Nanobody variants against a putative 2-succinyl-6-hydroxy-2,4-cyclohexadiene-1-carboxylate synthase

The target is this putative synthase from Eubacteriales, or possibly one domain of it: MFITIDNIRYAVVTRGTGPPMLCLHGFAENFSTWDFIHLEHCQMVLVDLIGHGHSDKPESLAPYRVSAIIGQLHKLMQLLGHQKYALMGYSMGGRLALAYTLAYPQEITRLVLESSSYGECDTQNRARRRNHDVWLAKAILVNGIEWFNGYWSGLDLFTSQQNLPHNIRDKISERRLLNLPHALANTLLGNGQGNFPCLQEQITHLSVPVLYINGEYDDKYRNIGAEFAQLNPGIRRETIRDAGHNNHIEKPHLFNEVVNNWLLY

The starting binder is a nanobody, numbered sequentially along its chain: QVQLQESGGGLVQPGGSLRLSCAASGFTIGNYWMSWVRQAPGEGREWVSSIAPFDDDTYYADSVKGRFTIARDNVKNTLYLLMDSLKSDDTAVYYCARDTYLRGFDSWGQGTQVTVSS

Computed backbone of the complex, before any changes:
Amino acid sequence: MFITIDNIRYAVVTRGTGPPMLCLHGFAENFSTWDFIHLEHCQMVLVDLIGHGHSDKPESLAPYRVSAIIGQLHKLMQLLGHQKYALMGYSMGGRLALAYTLAYPQEITRLVLESSSYGECDTQNRARRRNHDVWLAKAILVNGIEWFNGYWSGLDLFTSQQNLPHNIRDKISERRLLNLPHALANTLLGNGQGNFPCLQEQITHLSVPVLYINGEYDDKYRNIGAEFAQLNPGIRRETIRDAGHNNHIEKPHLFNEVVNNWLLY
Amino acid sequence: QVQLQESGGGLVQPGGSLRLSCAASGFTIGNYWMSWVRQAPGEGREWVSSIAPFDDDTYYADSVKGRFTIARDNVKNTLYLLMDSLKSDDTAVYYCARDTYLRGFDSWGQGTQVTVSS
């Protein structure tokens, strides 16, 4: 279905029955990234984020900023009639899910973070990340989506994906190739890692139950998961064996078990 | 295996110049973001400069902008930092680092000492 919020049309699909869970995909993905995820007592609310999939891809930068995105997703959930719901986010979607939960804690029953950070808190490191985001945004605009597909798939963060079956790798590539250069560029400039606020201190005060999931081969995000737990000891951690950065694609059965068990307890 | 080795440090007077080198092996330096990072005694690490893969776009911290130049020689697989107009505040161990977009710095050299003293 399509839902328009402030003149931005969002593509939304619901799957399953039970209490709702809003699911946020990663950079250059769409809600089909969740195709192998089946939660037993949950209605998954799958959204294409702004600039992605079948959702609108405005030319202006403002609607791609973190605060604009979470405000629009909040209005979307209100329009769907959801008062209390779980939230799950992968990578970029996880950063947005964390910011969303901190903005609307009374509405979030549980938070699942897959391979996500709380922002870059060192000022110089954040400037460095912004330079990377700006460079990549320009490179996508200049070189186009086929160049981006090659560049992104070749990042060492995704090395474990080389072990996936050809049909799965082809689906990942095909999904990436459907993106528009300007929309990916605006996403990086609006809510890339270098423009995301440092939320470290706010994690210590987070009262929502949180599950943090990382892959075994994803050392950076395993370490970030440990940092989340040190900041807030109530945060539950799970490591998915034989998975890299994208657990829900690389090990969907184990990912399903972990999240289903979390939702029951 | 990925290796990075810095050289070219030393003692220099204020206003002087140095050129640091970083020899890389085990990977093609032109395919990665490469950075210089420095650490003064008793302080944390401070990012200094970066060079982008492929198109060689360069970036600098405000503290060194206009004085330092990062460059790369893809034939020699070597990263450079040309430092001009050196100040006492530039005294630090300088590290060469391979910089990944999503994982940050994943490989470091041993460092080379730069001392600026009058």

All structures and effects on binding are computed, not measured.

Binder Y59 rests on target N131, while binder D99 forms a salt bridge with target R128 and a hydrogen bond with H132. Does Y59→F + D99→S improve binding? No, a large regression is predicted, and the starting design remains the template, the one that receives further edits. The variant has no reliable pose. Losing the charge that pairs with R128 is a plausible cause, but the two edits cannot be separated.

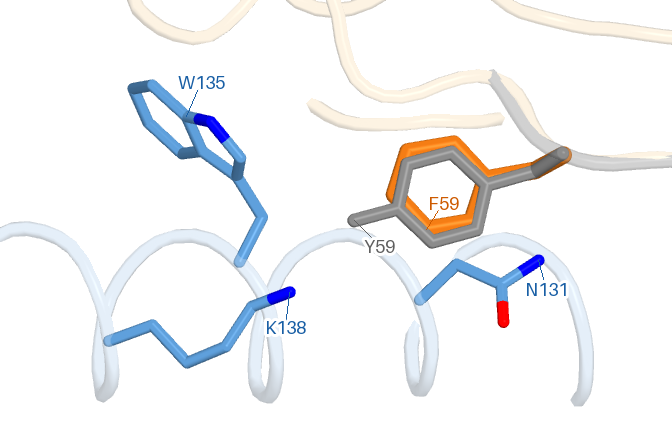
Y59→F overlaid on the template's pose, with the old side chain gray, the new one orange, and target N131, W135 and K138 blue. Dashes in these pictures mark polar contacts in a single prediction; the discussion ignores those that don't recur across predictions.

Binder P53, in CDR2, lies against target W135. Does P53→I impair binding? Yes, predicted binding is impaired, so P53 stays. The new contacts are uncertain. Isoleucine is also nonpolar, which suggests that proline's compact ring or its restraint on the loop is what matters.

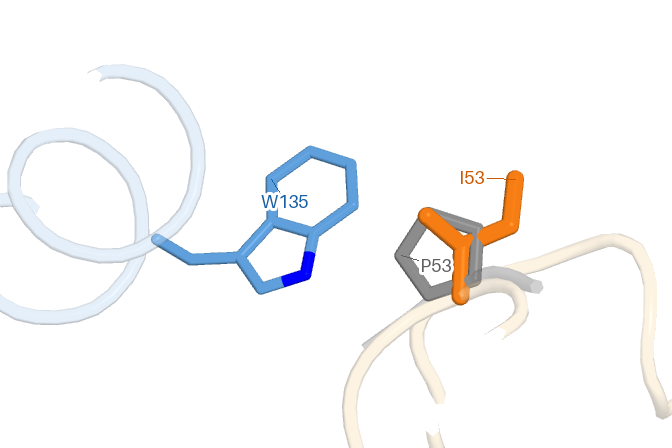
P53→I beside target W135.

Binder P53 touches target W135, and binder F105, in CDR3, leans on target R128. Gain, loss or no change from P53→G + F105→Y? A predicted loss, and neither edit is kept. No dependable pose emerges. Glycine may loosen CDR2, or tyrosine's added hydroxyl may fit poorly.

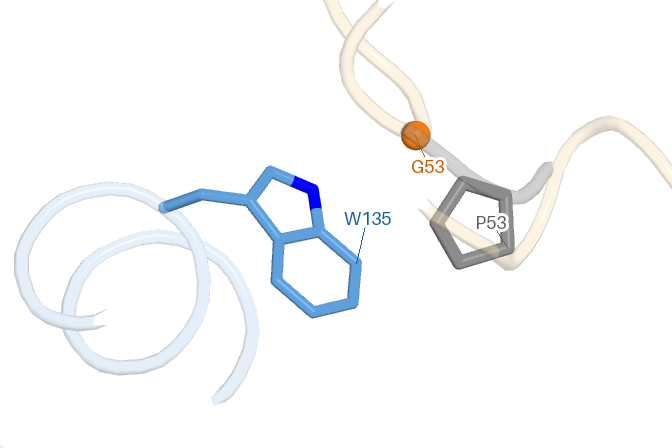
P53→G beside target W135.

Binder R103 lies along target L157 and K220, while binder P53 meets target W135. Is P53→W + R103→H an improvement? No, modelled binding falls steeply, and the template stands. The variant cannot be placed with confidence. A bulky tryptophan may crowd W135, although the histidine could share the blame.

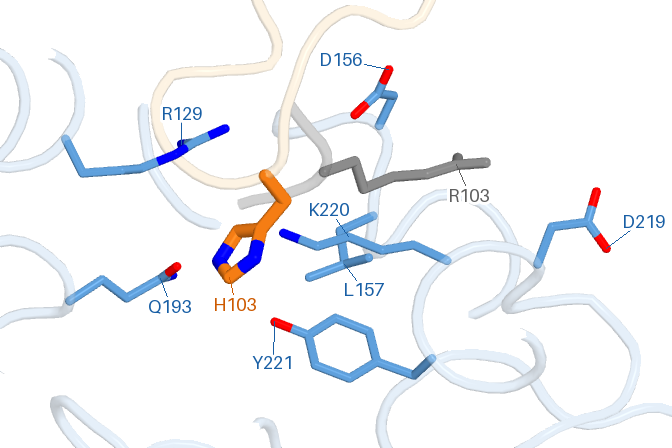
R103→H overlaid on the template's pose, near target D156, L157, K220 and Y221.

Does R103→Q, which replaces the binder arginine touching target L157 and K220, impair binding? No, it improves predicted binding, and this variant becomes the template. Q103 still touches L157 and adds a hydrogen bond to its backbone. A neutral amide probably also sits more comfortably than a positive charge beside K220.

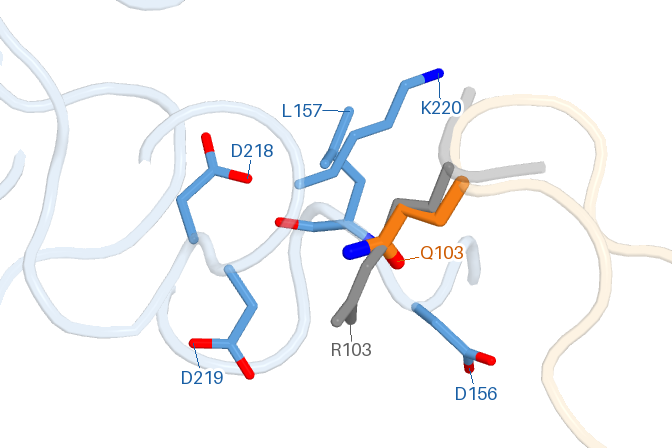
R103→Q near target D156, L157 and K220.

Binder Q103 now holds target L157 through packing and that hydrogen bond. Gain, loss or no change from Q103→Y? Essentially no change is predicted, so Q103 stays. Y103 touches target D156, L157 and K220 and hydrogen-bonds to D218, but the bond to L157 goes, and binder L102 leaves target W152. These changes may cancel, and the position appears to accept quite different neutral side chains.

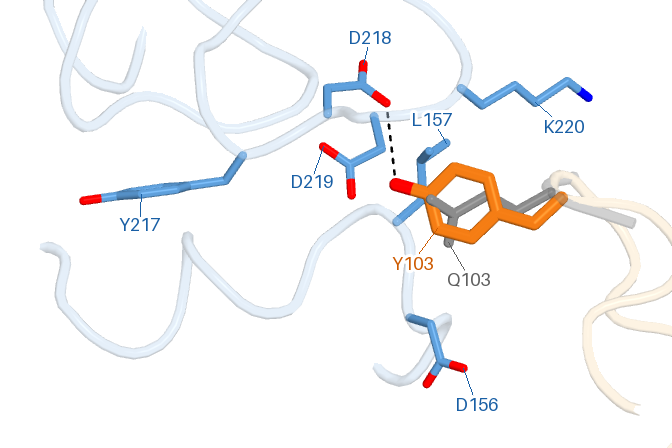
Q103→Y among target D156, L157, D218 and K220.

Binder D55 touches and hydrogen-bonds to target W135. Binder Y101 nestles among target H132, D133, L136 and W152, with a hydrogen bond to D133 and a backbone one to R129. Binder G104 grazes target R128, and binder D106 sits near the similarly charged target D156. Does D55→I + Y101→W + G104→A + D106→E improve binding? No, a large regression is computed, and the template is unchanged. Without a trustworthy pose, no single edit can be blamed. Isoleucine cannot make aspartate's side-chain hydrogen bonds, and the larger residues may crowd CDR3.

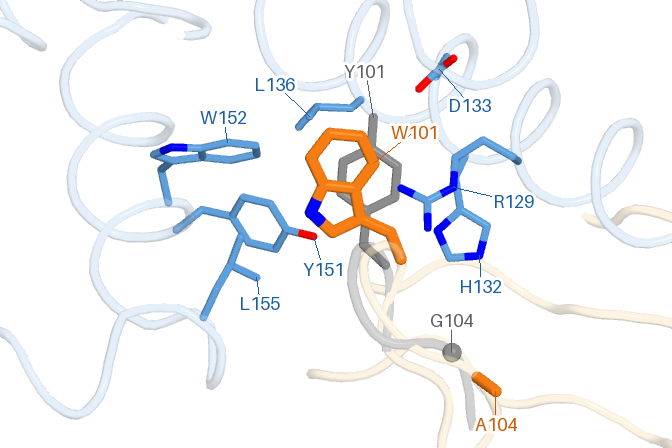
Y101→W + G104→A with target R129, H132, D133, L136 and W152.

Binder W33, in CDR1, covers target H132 and W135, and binder P53 also meets W135. Does W33→H + P53→V impair binding? Yes, predicted binding is severely impaired, and both edits are dropped. The pose is unresolved, but a smaller ring and a less restrained loop could each weaken packing around W135.

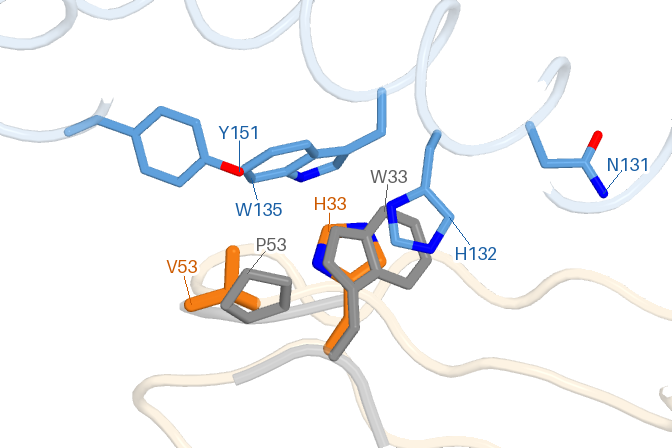
W33→H + P53→V with target N131, H132, W135 and Y151.

Binder D99 pairs with target R128 and hydrogen-bonds to H132, while binder T100 only brushes those residues and target D156. Gain, loss or no change from D99→E + T100→Q? A predicted gain, and both edits enter the template. E99 keeps the salt bridge and rests on H132. Q100 reaches target L155 and D156 and hydrogen-bonds to the D156 backbone. Elsewhere, binder F54 gains contact with target Y151, while binder D55 and L102 lose some packing. Glutamine's longer reach may explain the gain, though this round alone cannot show it.

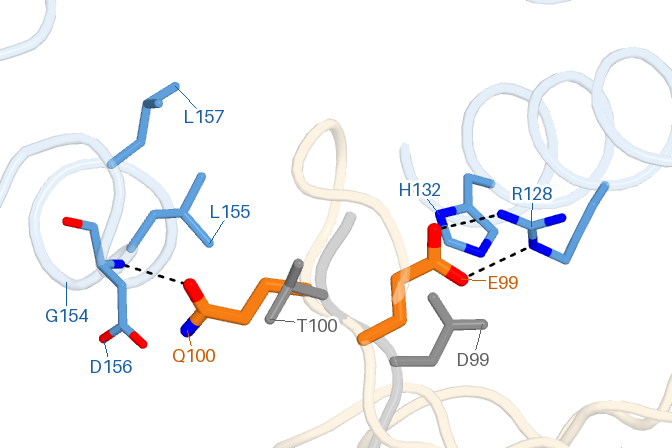
D99→E + T100→Q with target R128, H132, L155 and D156.

Binder E99 pairs with target R128 and touches H132. Is E99→D an improvement? No, predicted binding is about the same, and the template keeps E99. D99 holds the salt bridge and hydrogen-bonds to H132, while binder Q100 leaves target L155 and shifts its bond from the backbone of D156 to the side chain. Since either acid serves, the previous gain probably comes from Q100.

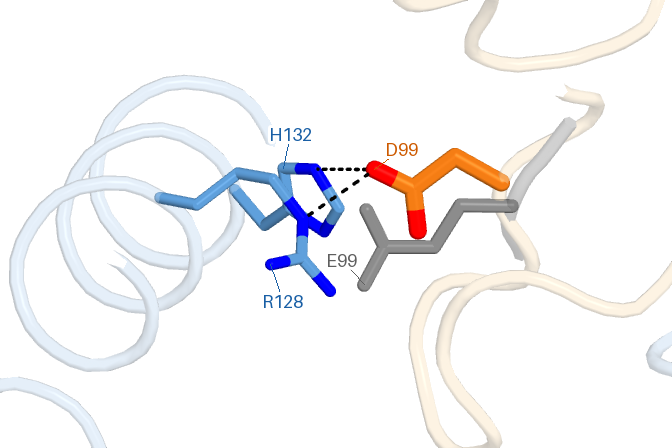
E99→D beside target R128 and H132.

Along the binder's CDR3, E99 pairs with target R128, Q100 meets target L155 and D156, Y101 fits among target H132, D133, L136 and W152, and Q103 touches target L157. Does E99→N + Q100→I + Y101→N + Q103→Y impair binding? Yes, modelled binding is greatly impaired, and none of the edits is kept. There is no reliable pose to inspect. Tyrosine at 103 is tolerated in an earlier template, so suspicion falls on the lost charge, amide and aromatic ring at the other positions.

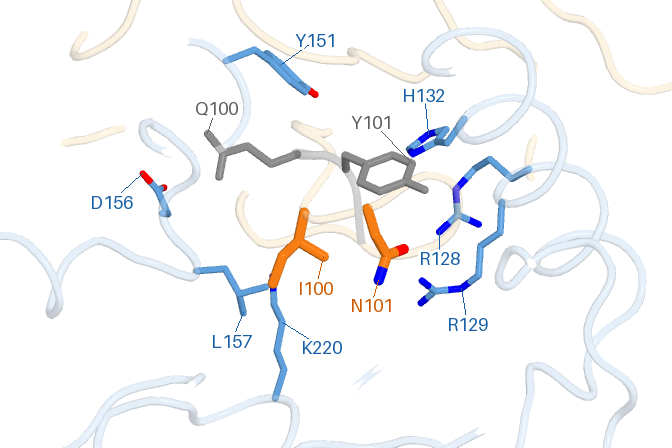
Q100→I + Y101→N overlaid on the template's pose, near target R128, R129, H132 and D156.

Binder G30 and D56 make no lasting contact with the target. Binder E99 pairs with target R128, and binder Y101 lies among target H132, D133, L136 and W152. Gain, loss or no change from G30→R + D56→G + E99→D + Y101→P? A gain is predicted, and all four edits pass into the template.

R30 and G56 still have no steady partner, and D99 engages both R128 and H132. P101 gives up tyrosine's side-chain contacts, touches target L155 and makes a backbone hydrogen bond to target R129. Binder R98 gains a salt bridge with target D156, binder Q100 moves its bond to that same side chain, and binder L102 regains target L157. Proline may hold CDR3 in a favorable shape, but its effect is not isolated, and the edits at 30 and 56 could act indirectly.

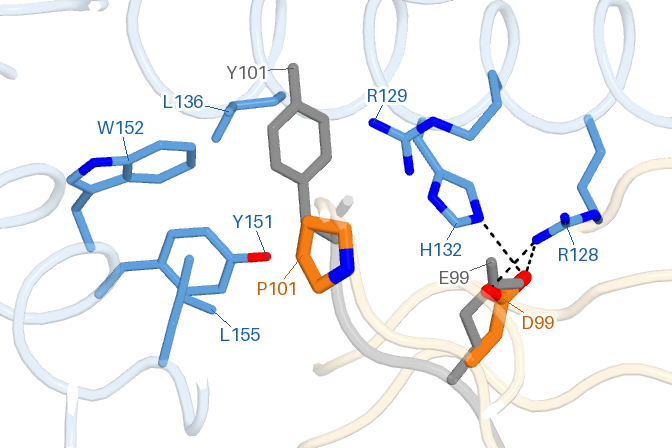
E99→D + Y101→P with target R128, R129, H132, W152 and L155.

Binder R98 forms a salt bridge with target D156. Does R98→F improve binding? No, a regression is predicted, so R98 stays. F98 finds no consistent target contact, although binder D99 adds packing against target R128. The lost charge pair is the likely cost, particularly with the binder's acidic D106 also near D156.

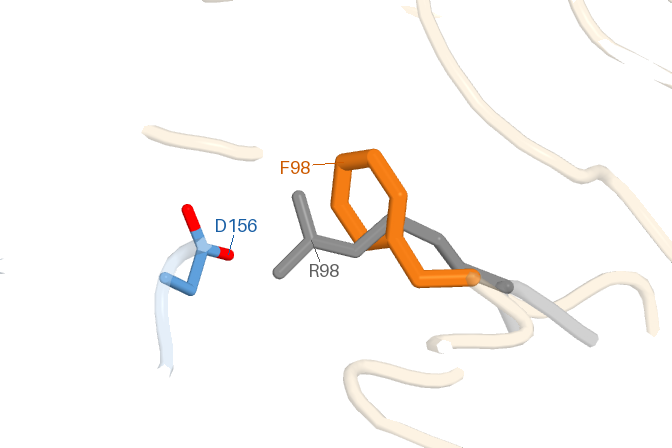
R98→F beside target D156.

Binder F105 lies against target R128. Does F105→P impair binding? Yes, predicted binding drops sharply, and F105 is retained. P105 hardly reaches R128, binder D99 loses target H132, and binder L102 switches its backbone hydrogen bond from target Y221 to K220. Proline probably both removes a broad surface for the arginine and distorts the loop.

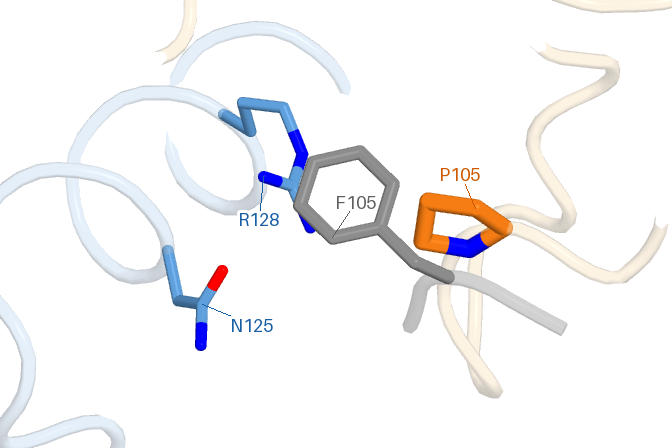
F105→P near target N125 and R128.

Binder W33 spans target N131, H132 and W135. Gain, loss or no change from W33→T? A large predicted loss, so W33 stays. T33 only skims H132, and a regained backbone hydrogen bond between binder W47 and target Q124 does not compensate. Threonine appears too small to cover this face of the helix.

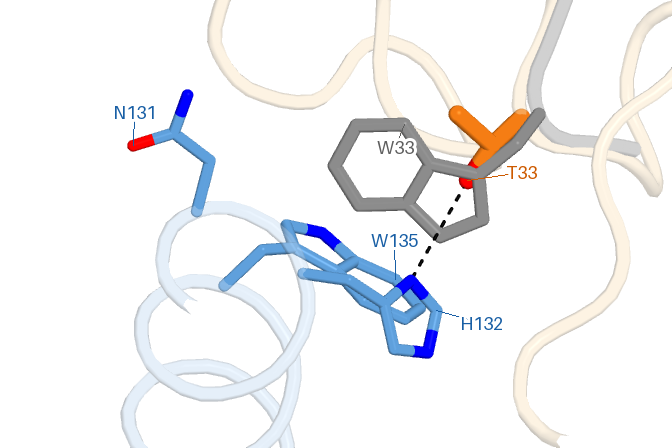
W33→T with target N131, H132 and W135.

The best design of the series differs from the start by G30→R + D56→G + T100→Q + Y101→P + R103→Q. Its predicted binding is far better, and its interface is modelled with confidence.

Its sequence is: QVQLQESGGGLVQPGGSLRLSCAASGFTIRNYWMSWVRQAPGEGREWVSSIAPFDGDTYYADSVKGRFTIARDNVKNTLYLLMDSLKSDDTAVYYCARDQPLQGFDSWGQGTQVTVSS

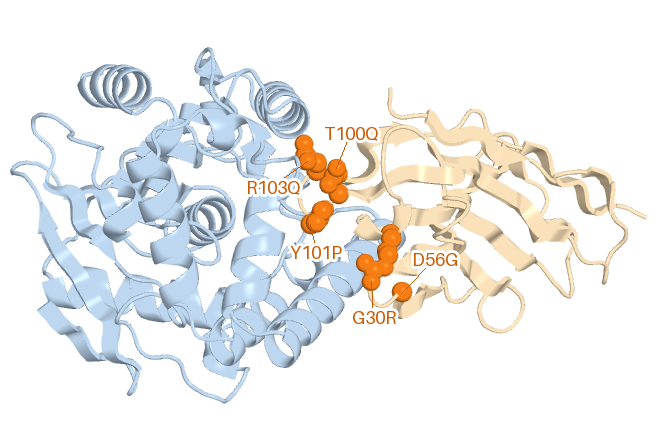
The whole final complex, with the target pale blue, the binder pale orange and the side chains that differ from the start as orange spheres.

Against the target helix bearing R128, H132 and W135, the predictions favor broad rings and complementary charge. On the binder, that means tryptophan at 33, proline at 53, phenylalanine at 105, and either acid at 99 to pair with R128. Binder F54, D55 and D57 also surround W135, with D57 pairing with target K138, though none of these is tested alone.

At the target loop around D156 and L157, the predictions favor a binder with arginine at 98 for the salt bridge, glutamine at 100 for a hydrogen bond, and neutral glutamine or tyrosine at 103 beside target K220. Binder L102 supplies nonpolar contact with target W152 and L157, and proline suits 101, at least with its accompanying edits. The changes to avoid, by these predictions, are shrinking 33, replacing P53, removing the charge at 98 or probably at 99, and placing arginine at 103 or proline at 105.